Q: A phenylalanine sits in a loop of the target, a thioredoxin family protein from Chloroflexota, facing a nanobody binder. Both chains are numbered sequentially, without an antibody numbering scheme.

Target: MDTVQVVQIVGAPVACADGVKDVWRDIAGMAQTQLQRRFGSRVRVEYFDLFDPDCPSLPSEARLPVVFVNGHLFSSGGKISIPAIRKHLEIGASPSALSTP

Starting nanobody: QVKLQQSGGGLVQPGGSLRLSCAASESVSGIIGMGWYRQAPGNQRELVATIQSTGIINYADSVKGRFTISRDNAKNTVYLQMNNLEPGDTAVYYCNLLLLGPDGFQTLYWGQGTQVTVSS

Modelled complex:
Amino acid sequence: MDTVQVVQIVGAPVACADGVKDVWRDIAGMAQTQLQRRFGSRVRVEYFDLFDPDCPSLPSEARLPVVFVNGHLFSSGGKISIPAIRKHLEIGASPSALSTP
Amino acid sequence: QVKLQQSGGGLVQPGGSLRLSCAASESVSGIIGMGWYRQAPGNQRELVATIQSTGIINYADSVKGRFTISRDNAKNTVYLQMNNLEPGDTAVYYCNLLLLGPDGFQTLYWGQGTQVTVSS
Repeated sequence: MDTVQVVQIVGAPVACADGVKDVWRDIAGMAQTQLQRRFGSRVRVEYFDLFDPDCPSLPSEARLPVVFVNGHLFSSGGKISIPAIRKHLEIGASPSALSTP
Repeated sequence: QVKLQQSGGGLVQPGGSLRLSCAASESVSGIIGMGWYRQAPGNQRELVATIQSTGIINYADSVKGRFTISRDNAKNTVYLQMNNLEPGDTAVYYCNLLLLGPDGFQTLYWGQGTQVTVSS
């Protein structure tokens, strides 16, 4: 209960055949819903548009989308894997929260 | 492979003006947006101004009214006109470009950086 884990997702509008869509923002919303079901208030998901001043600094040669977990680069490019993020957050949870079987 | 070439920096007195340029090394299509960022020693790189292919422009609050971003699509070049410069504008300025490639990936490209120094 002590530390809130933060997932930051950086994206931009995705060009499609029929226009420009904000798909990564929608996926971030789904990630927040799913991760908060598992972790409650101990996880927060934040979405940033690359073109907004509030966007965190990106690594050189990044591909979107970029995912940070607790300030550390988790993934760059490709799909956003909510199951992989969830598994990572489970490992990063307090050791006292992982009861011995 | 896209490369960004920057020019236009230098030393200027407070109140002065500079114009930065950033050009792609070759003709490209699929530009989603371009931008200018700056990094002073000891600080993180911060957004200065961005321009999206849709025409949407954003500025950092600290530069609104003094800096103007513009783009020449025919030359794949983005500009930053910097007026009424202050010592706090001293930084290395980087341009970037977000490109939707033919493979469908959205890739960021960065320029090499240009030093701007505002000194009395």

How do they meet?

A: Every structure and binding effect here is a computational prediction, not a measurement. That phenylalanine, target F51, is surrounded by binder I32, L47, T50, Q52 and L98. The binder's CDR3 also forms backbone hydrogen bonds with target A62 and L64.

Q: What does the binder substitution Q106->W do in CDR3?

A: Predicted affinity is far lower. The glutamine hydrogen-bonds to target W24 and lies against L64, pairing with its backbone. With tryptophan, no reliable pose emerges, so the cause is uncertain.

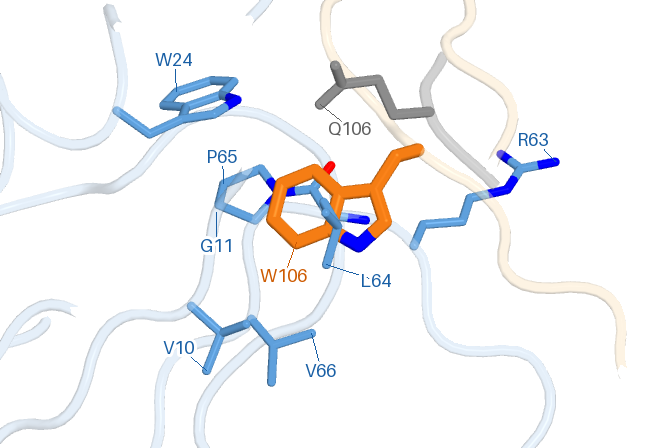
Q106->W, overlaid on the earlier pose near target W24 and L64, with the old side chain gray, the new one orange and target residues blue. Only one of the repeated predictions is pictured each time, with dashes for its possible hydrogen bonds; the text goes by what most predictions agree on, which may be fewer bonds.

Q: And I32->L in CDR1 together with L98->P in CDR3?

A: The design ranks far lower. Both original residues contact target F51, and L98 also reaches L50 and L64. The new complex cannot be modelled confidently, and neither substitution can be blamed individually.

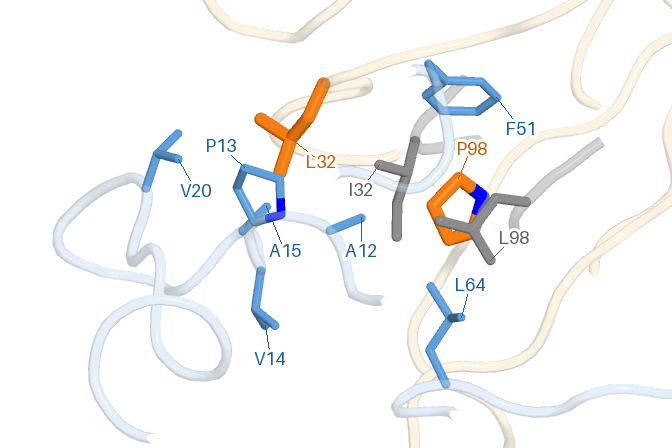
I32->L and L98->P near target P13, F51 and L64.

Q: What about L98->F alone?

A: It brings a large predicted loss, with no dependable pose. Leucine fits among target L50, F51 and L64, where a rigid aromatic ring may be too bulky.

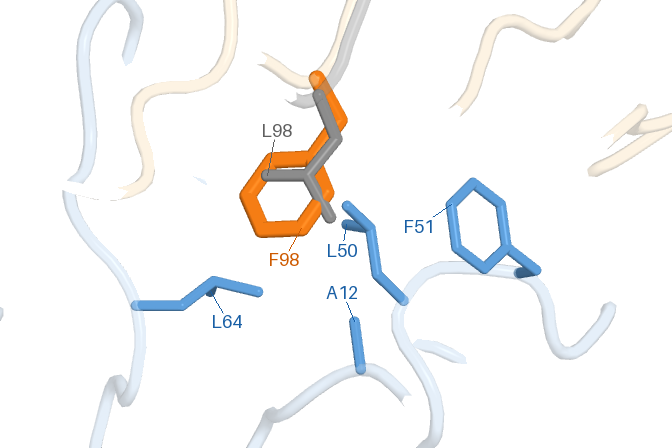
L98->F with target L50, F51 and L64.

Q: How does I32->A fare?

A: Predicted affinity decreases. Isoleucine rests against target F51, whereas alanine only grazes F51 and P13. Binder F105 gains contact with target G78, but that apparently cannot replace the lost hydrophobic packing.

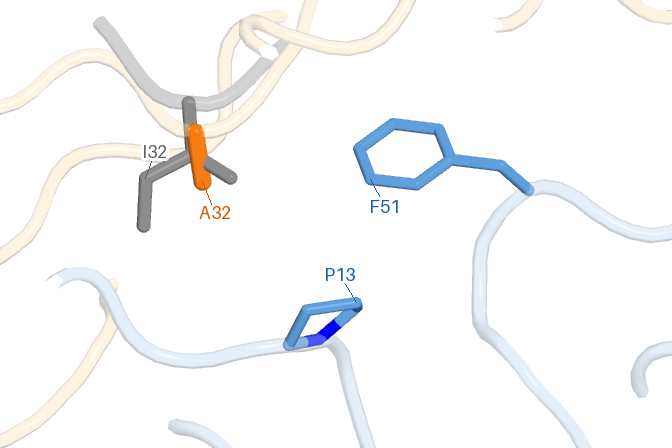
I32->A beside target P13 and F51.

Q: What happens with F105->Q in CDR3?

A: Predicted affinity increases, making this the best design so far. Phenylalanine hardly reaches target R63, while glutamine hydrogen-bonds to it. A polar amide plausibly suits this charged neighbor better.

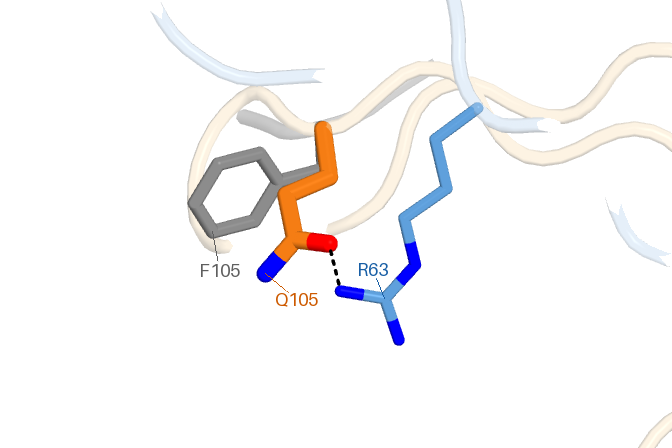
F105->Q beside target R63.

Q: With Q105 carried forward, what does L98->M do?

A: It ranks much lower. Methionine keeps target L50 and L64 but loses F51, and binder N58 loses its hydrogen bond to the F51 backbone. Binder Q106 gains a bond to W24 and W110 meets S60, yet the looser hold on F51 seems to matter more.

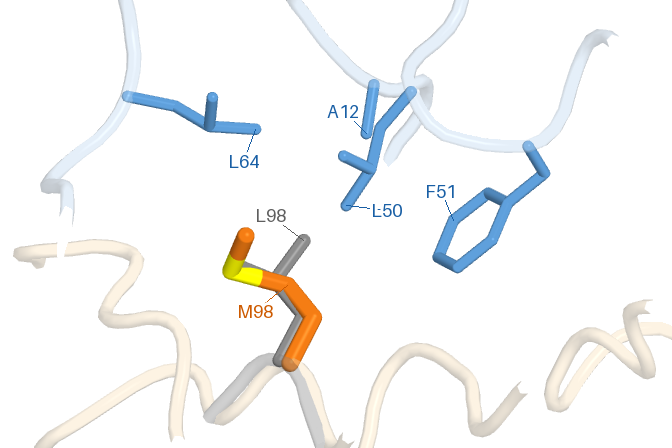
L98->M among target L50, F51 and L64.

Q: And I31->F in CDR1?

A: This is a predicted gain, and F31 joins the best design so far. Neither side chain touches the target consistently. Elsewhere, binder Q52 gains a hydrogen bond to target D49, while binder T54 leaves A15. The effect may be indirect, through the shape of the loops.

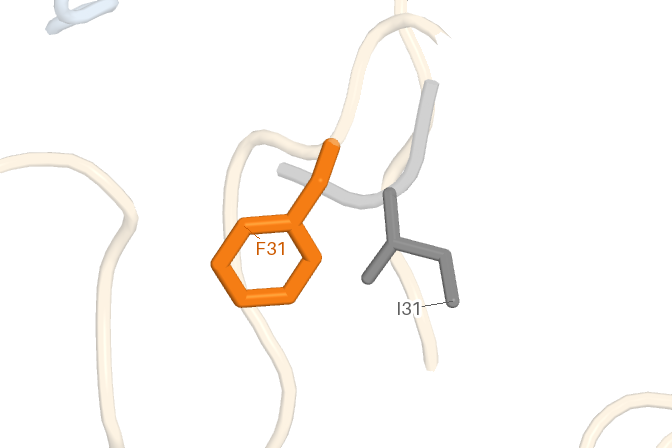
I31->F, with no target residue close enough to draw.

Q: What does L108->P do in CDR3?

A: Predicted affinity decreases sharply, and no trustworthy pose remains. Leucine contacts target L50 and makes a backbone hydrogen bond with A62. Proline lacks a backbone NH and restricts the chain, which probably disrupts that pairing.

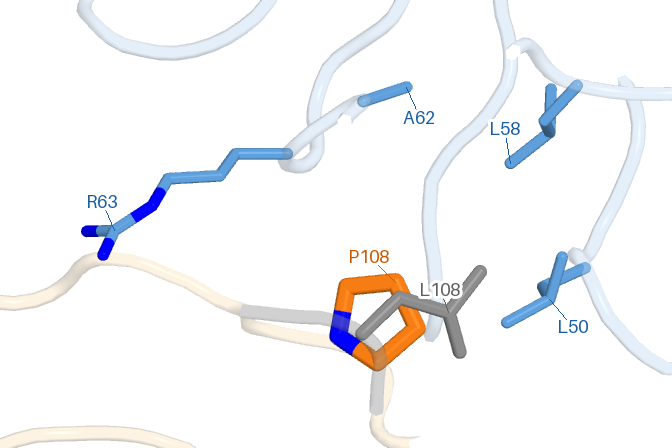
L108->P near target L50, L58 and A62.

Q: How about Q52->R in CDR2?

A: The design ranks lower. Glutamine hydrogen-bonds to target D49 and lies against F51. Arginine keeps that packing, forms salt bridges with D49 and D52, and bonds to the F51 backbone, while binder Q106 gains a bond to W24. These attractive contacts do not explain the result.

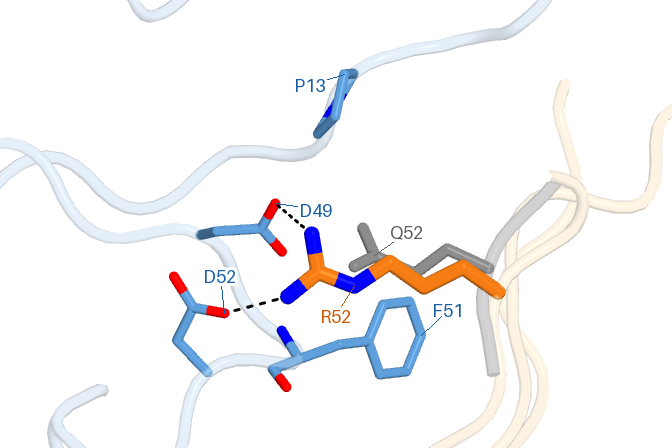
Q52->R with target D49, F51 and D52.

Q: What about Q105->F together with Q106->W?

A: Predicted affinity is lower. Q105, which by now hydrogen-bonds to the target G78 backbone, gives way to a ring against R63, G77 and G78. W106 keeps the L64 backbone bond, but its side chain meets V14 and W24 instead of L64. Binder I32 gains contact with F51 and D103 forms a salt bridge with R63, while Q52 loses its bond to D49. Lost polar bonds may outweigh the additions, though the two substitutions' shares are unclear.

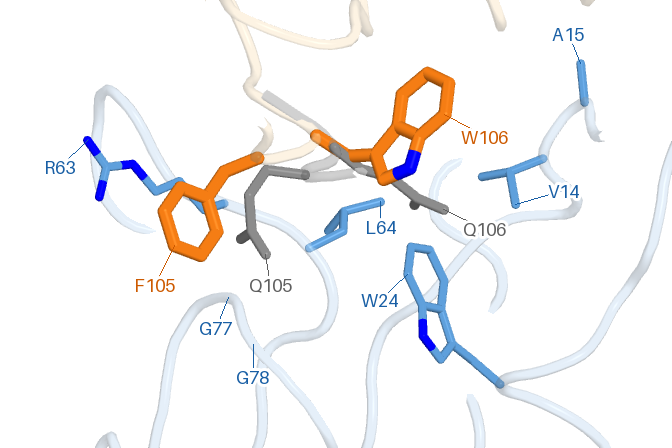
Q105->F and Q106->W near target V14, W24, R63, L64 and G78.

Q: How does L98->F fare with F31 and Q105 present?

A: Again it ranks far lower. Leucine's contacts with target L50, F51 and L64 give way to an unreliable model, consistent with too little room for a ring.

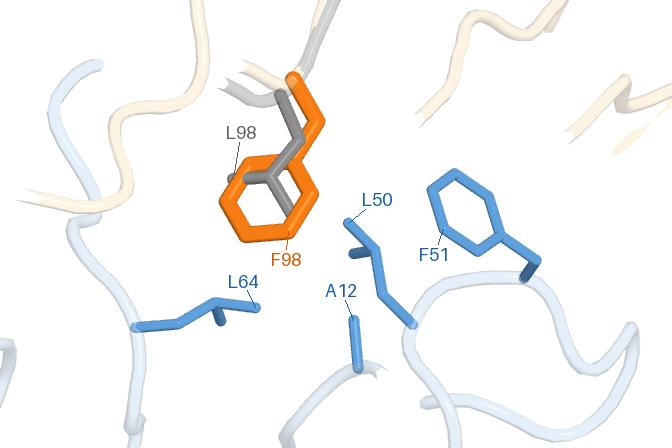
L98->F near target A12, L50, F51 and L64.

Q: And T107->K in CDR3?

A: Predicted affinity is essentially unchanged, so T107 stays. Threonine only brushes target A62 and R63. Lysine lies against R63 but brings positive charges together, and the two effects may cancel.

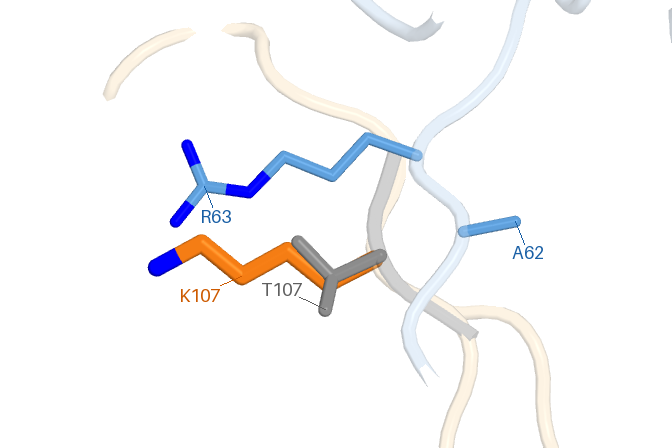
T107->K beside target A62 and R63.

Q: What happens with M34->H in CDR1 plus Q52->R?

A: Predicted affinity is higher, and both enter the best design so far. Histidine, like methionine, only skims target F51. Arginine stays against F51 and replaces the hydrogen bond to D49 with a salt bridge, while binder T50 and N58 lose their bonds to the F51 backbone. Since R52 alone ranks lower, H34 makes the difference in this pairing, although its contacts do not show why.

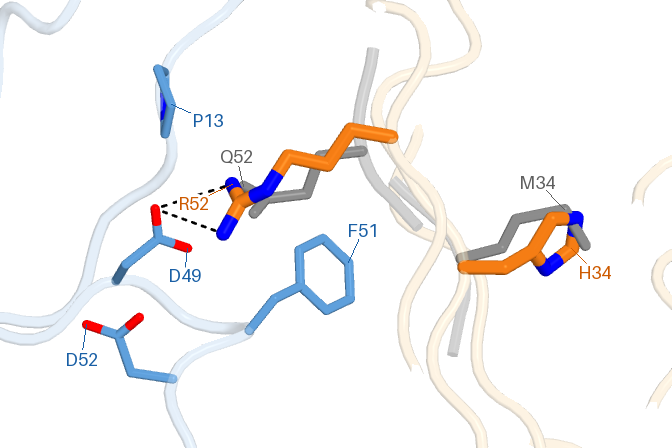
M34->H and Q52->R near target D49, F51 and D52.

Q: On that background, what does Q106->L do?

A: It gives a predicted loss. Leucine keeps both the packing and the backbone bond with target L64, and adds contact with V14. The contacts leave the loss unexplained, though like tryptophan it lacks the amide that bonds to W24 in some models.

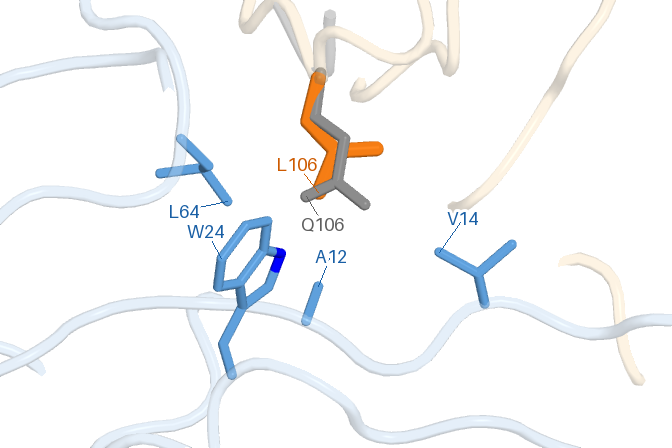
Q106->L among target V14, W24 and L64.

Q: What about L98->N?

A: Predicted affinity decreases. Asparagine keeps target L50 but loses F51 and L64, and binder L47 comes away from D52 and P53. Binder Q105 gains contact with G77, and Q106 bonds to the A12 backbone. A short polar side chain probably fills this hydrophobic space poorly.

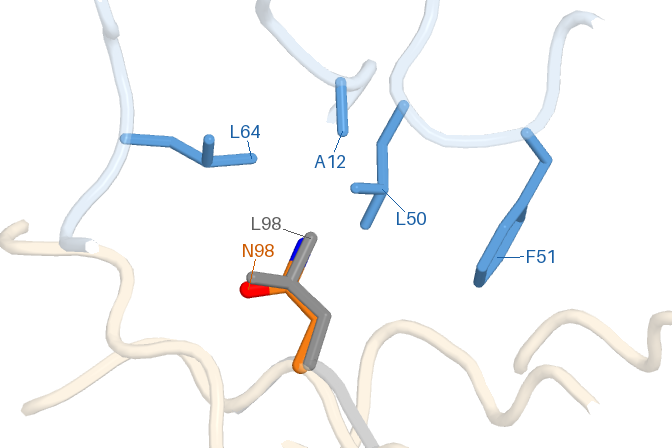
L98->N with target L50, F51 and L64.

Q: And G33->S in CDR1?

A: The predicted loss is large. Glycine scarcely touches target F51, whereas serine presses against it. Binder L98 then loses F51, and L47 loses D52, suggesting that even a small side chain here displaces the ring.

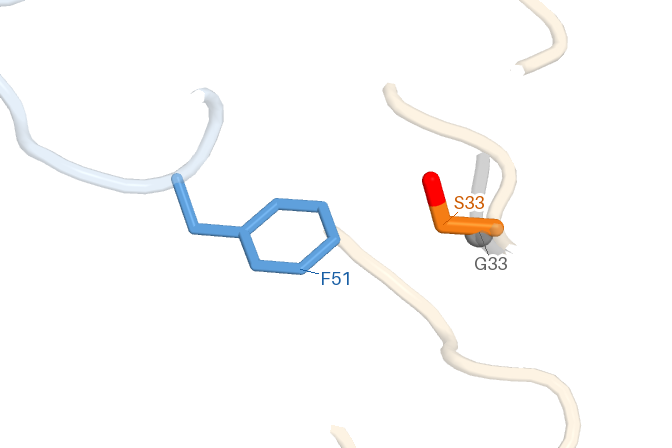
G33->S beside target F51.

Q: Which design is best overall?

A: The one carrying I31->F, M34->H, Q52->R and F105->Q. It ranks far higher than the start, and its interface is predicted with confidence.

Final nanobody: QVKLQQSGGGLVQPGGSLRLSCAASESVSGFIGHGWYRQAPGNQRELVATIRSTGIINYADSVKGRFTISRDNAKNTVYLQMNNLEPGDTAVYYCNLLLLGPDGQQTLYWGQGTQVTVSS

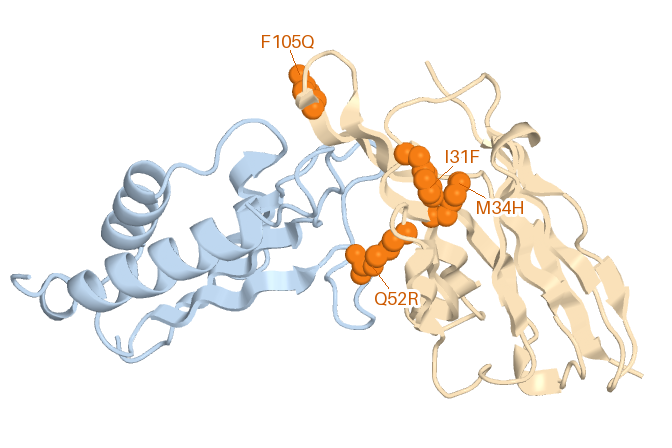
The whole final complex, with the target pale blue, the binder pale orange and side chains that differ from the start as orange spheres.

Q: What does this target want from a binder?

A: The predictions favor close packing around target F51 by binder L47, T50, R52 and especially L98, which also reaches L50 and L64. Leucine outranks every alternative tried at 98. They also favor isoleucine over alanine at 32, and glycine at 33, apparently to leave room for the ring.

Along CDR3, they favor backbone pairing of binder Q106 with target L64 and binder L108 with target A62, with glutamine at both 105 and 106. Arginine at 52 pairs with target D49 but gives a predicted gain only alongside H34, and F31 seems to help indirectly.

They disfavor proline at 108, hydrophobic replacements at 106, and anything that crowds F51 or separates it from L98. Extra contacts alone do not ensure higher predicted affinity.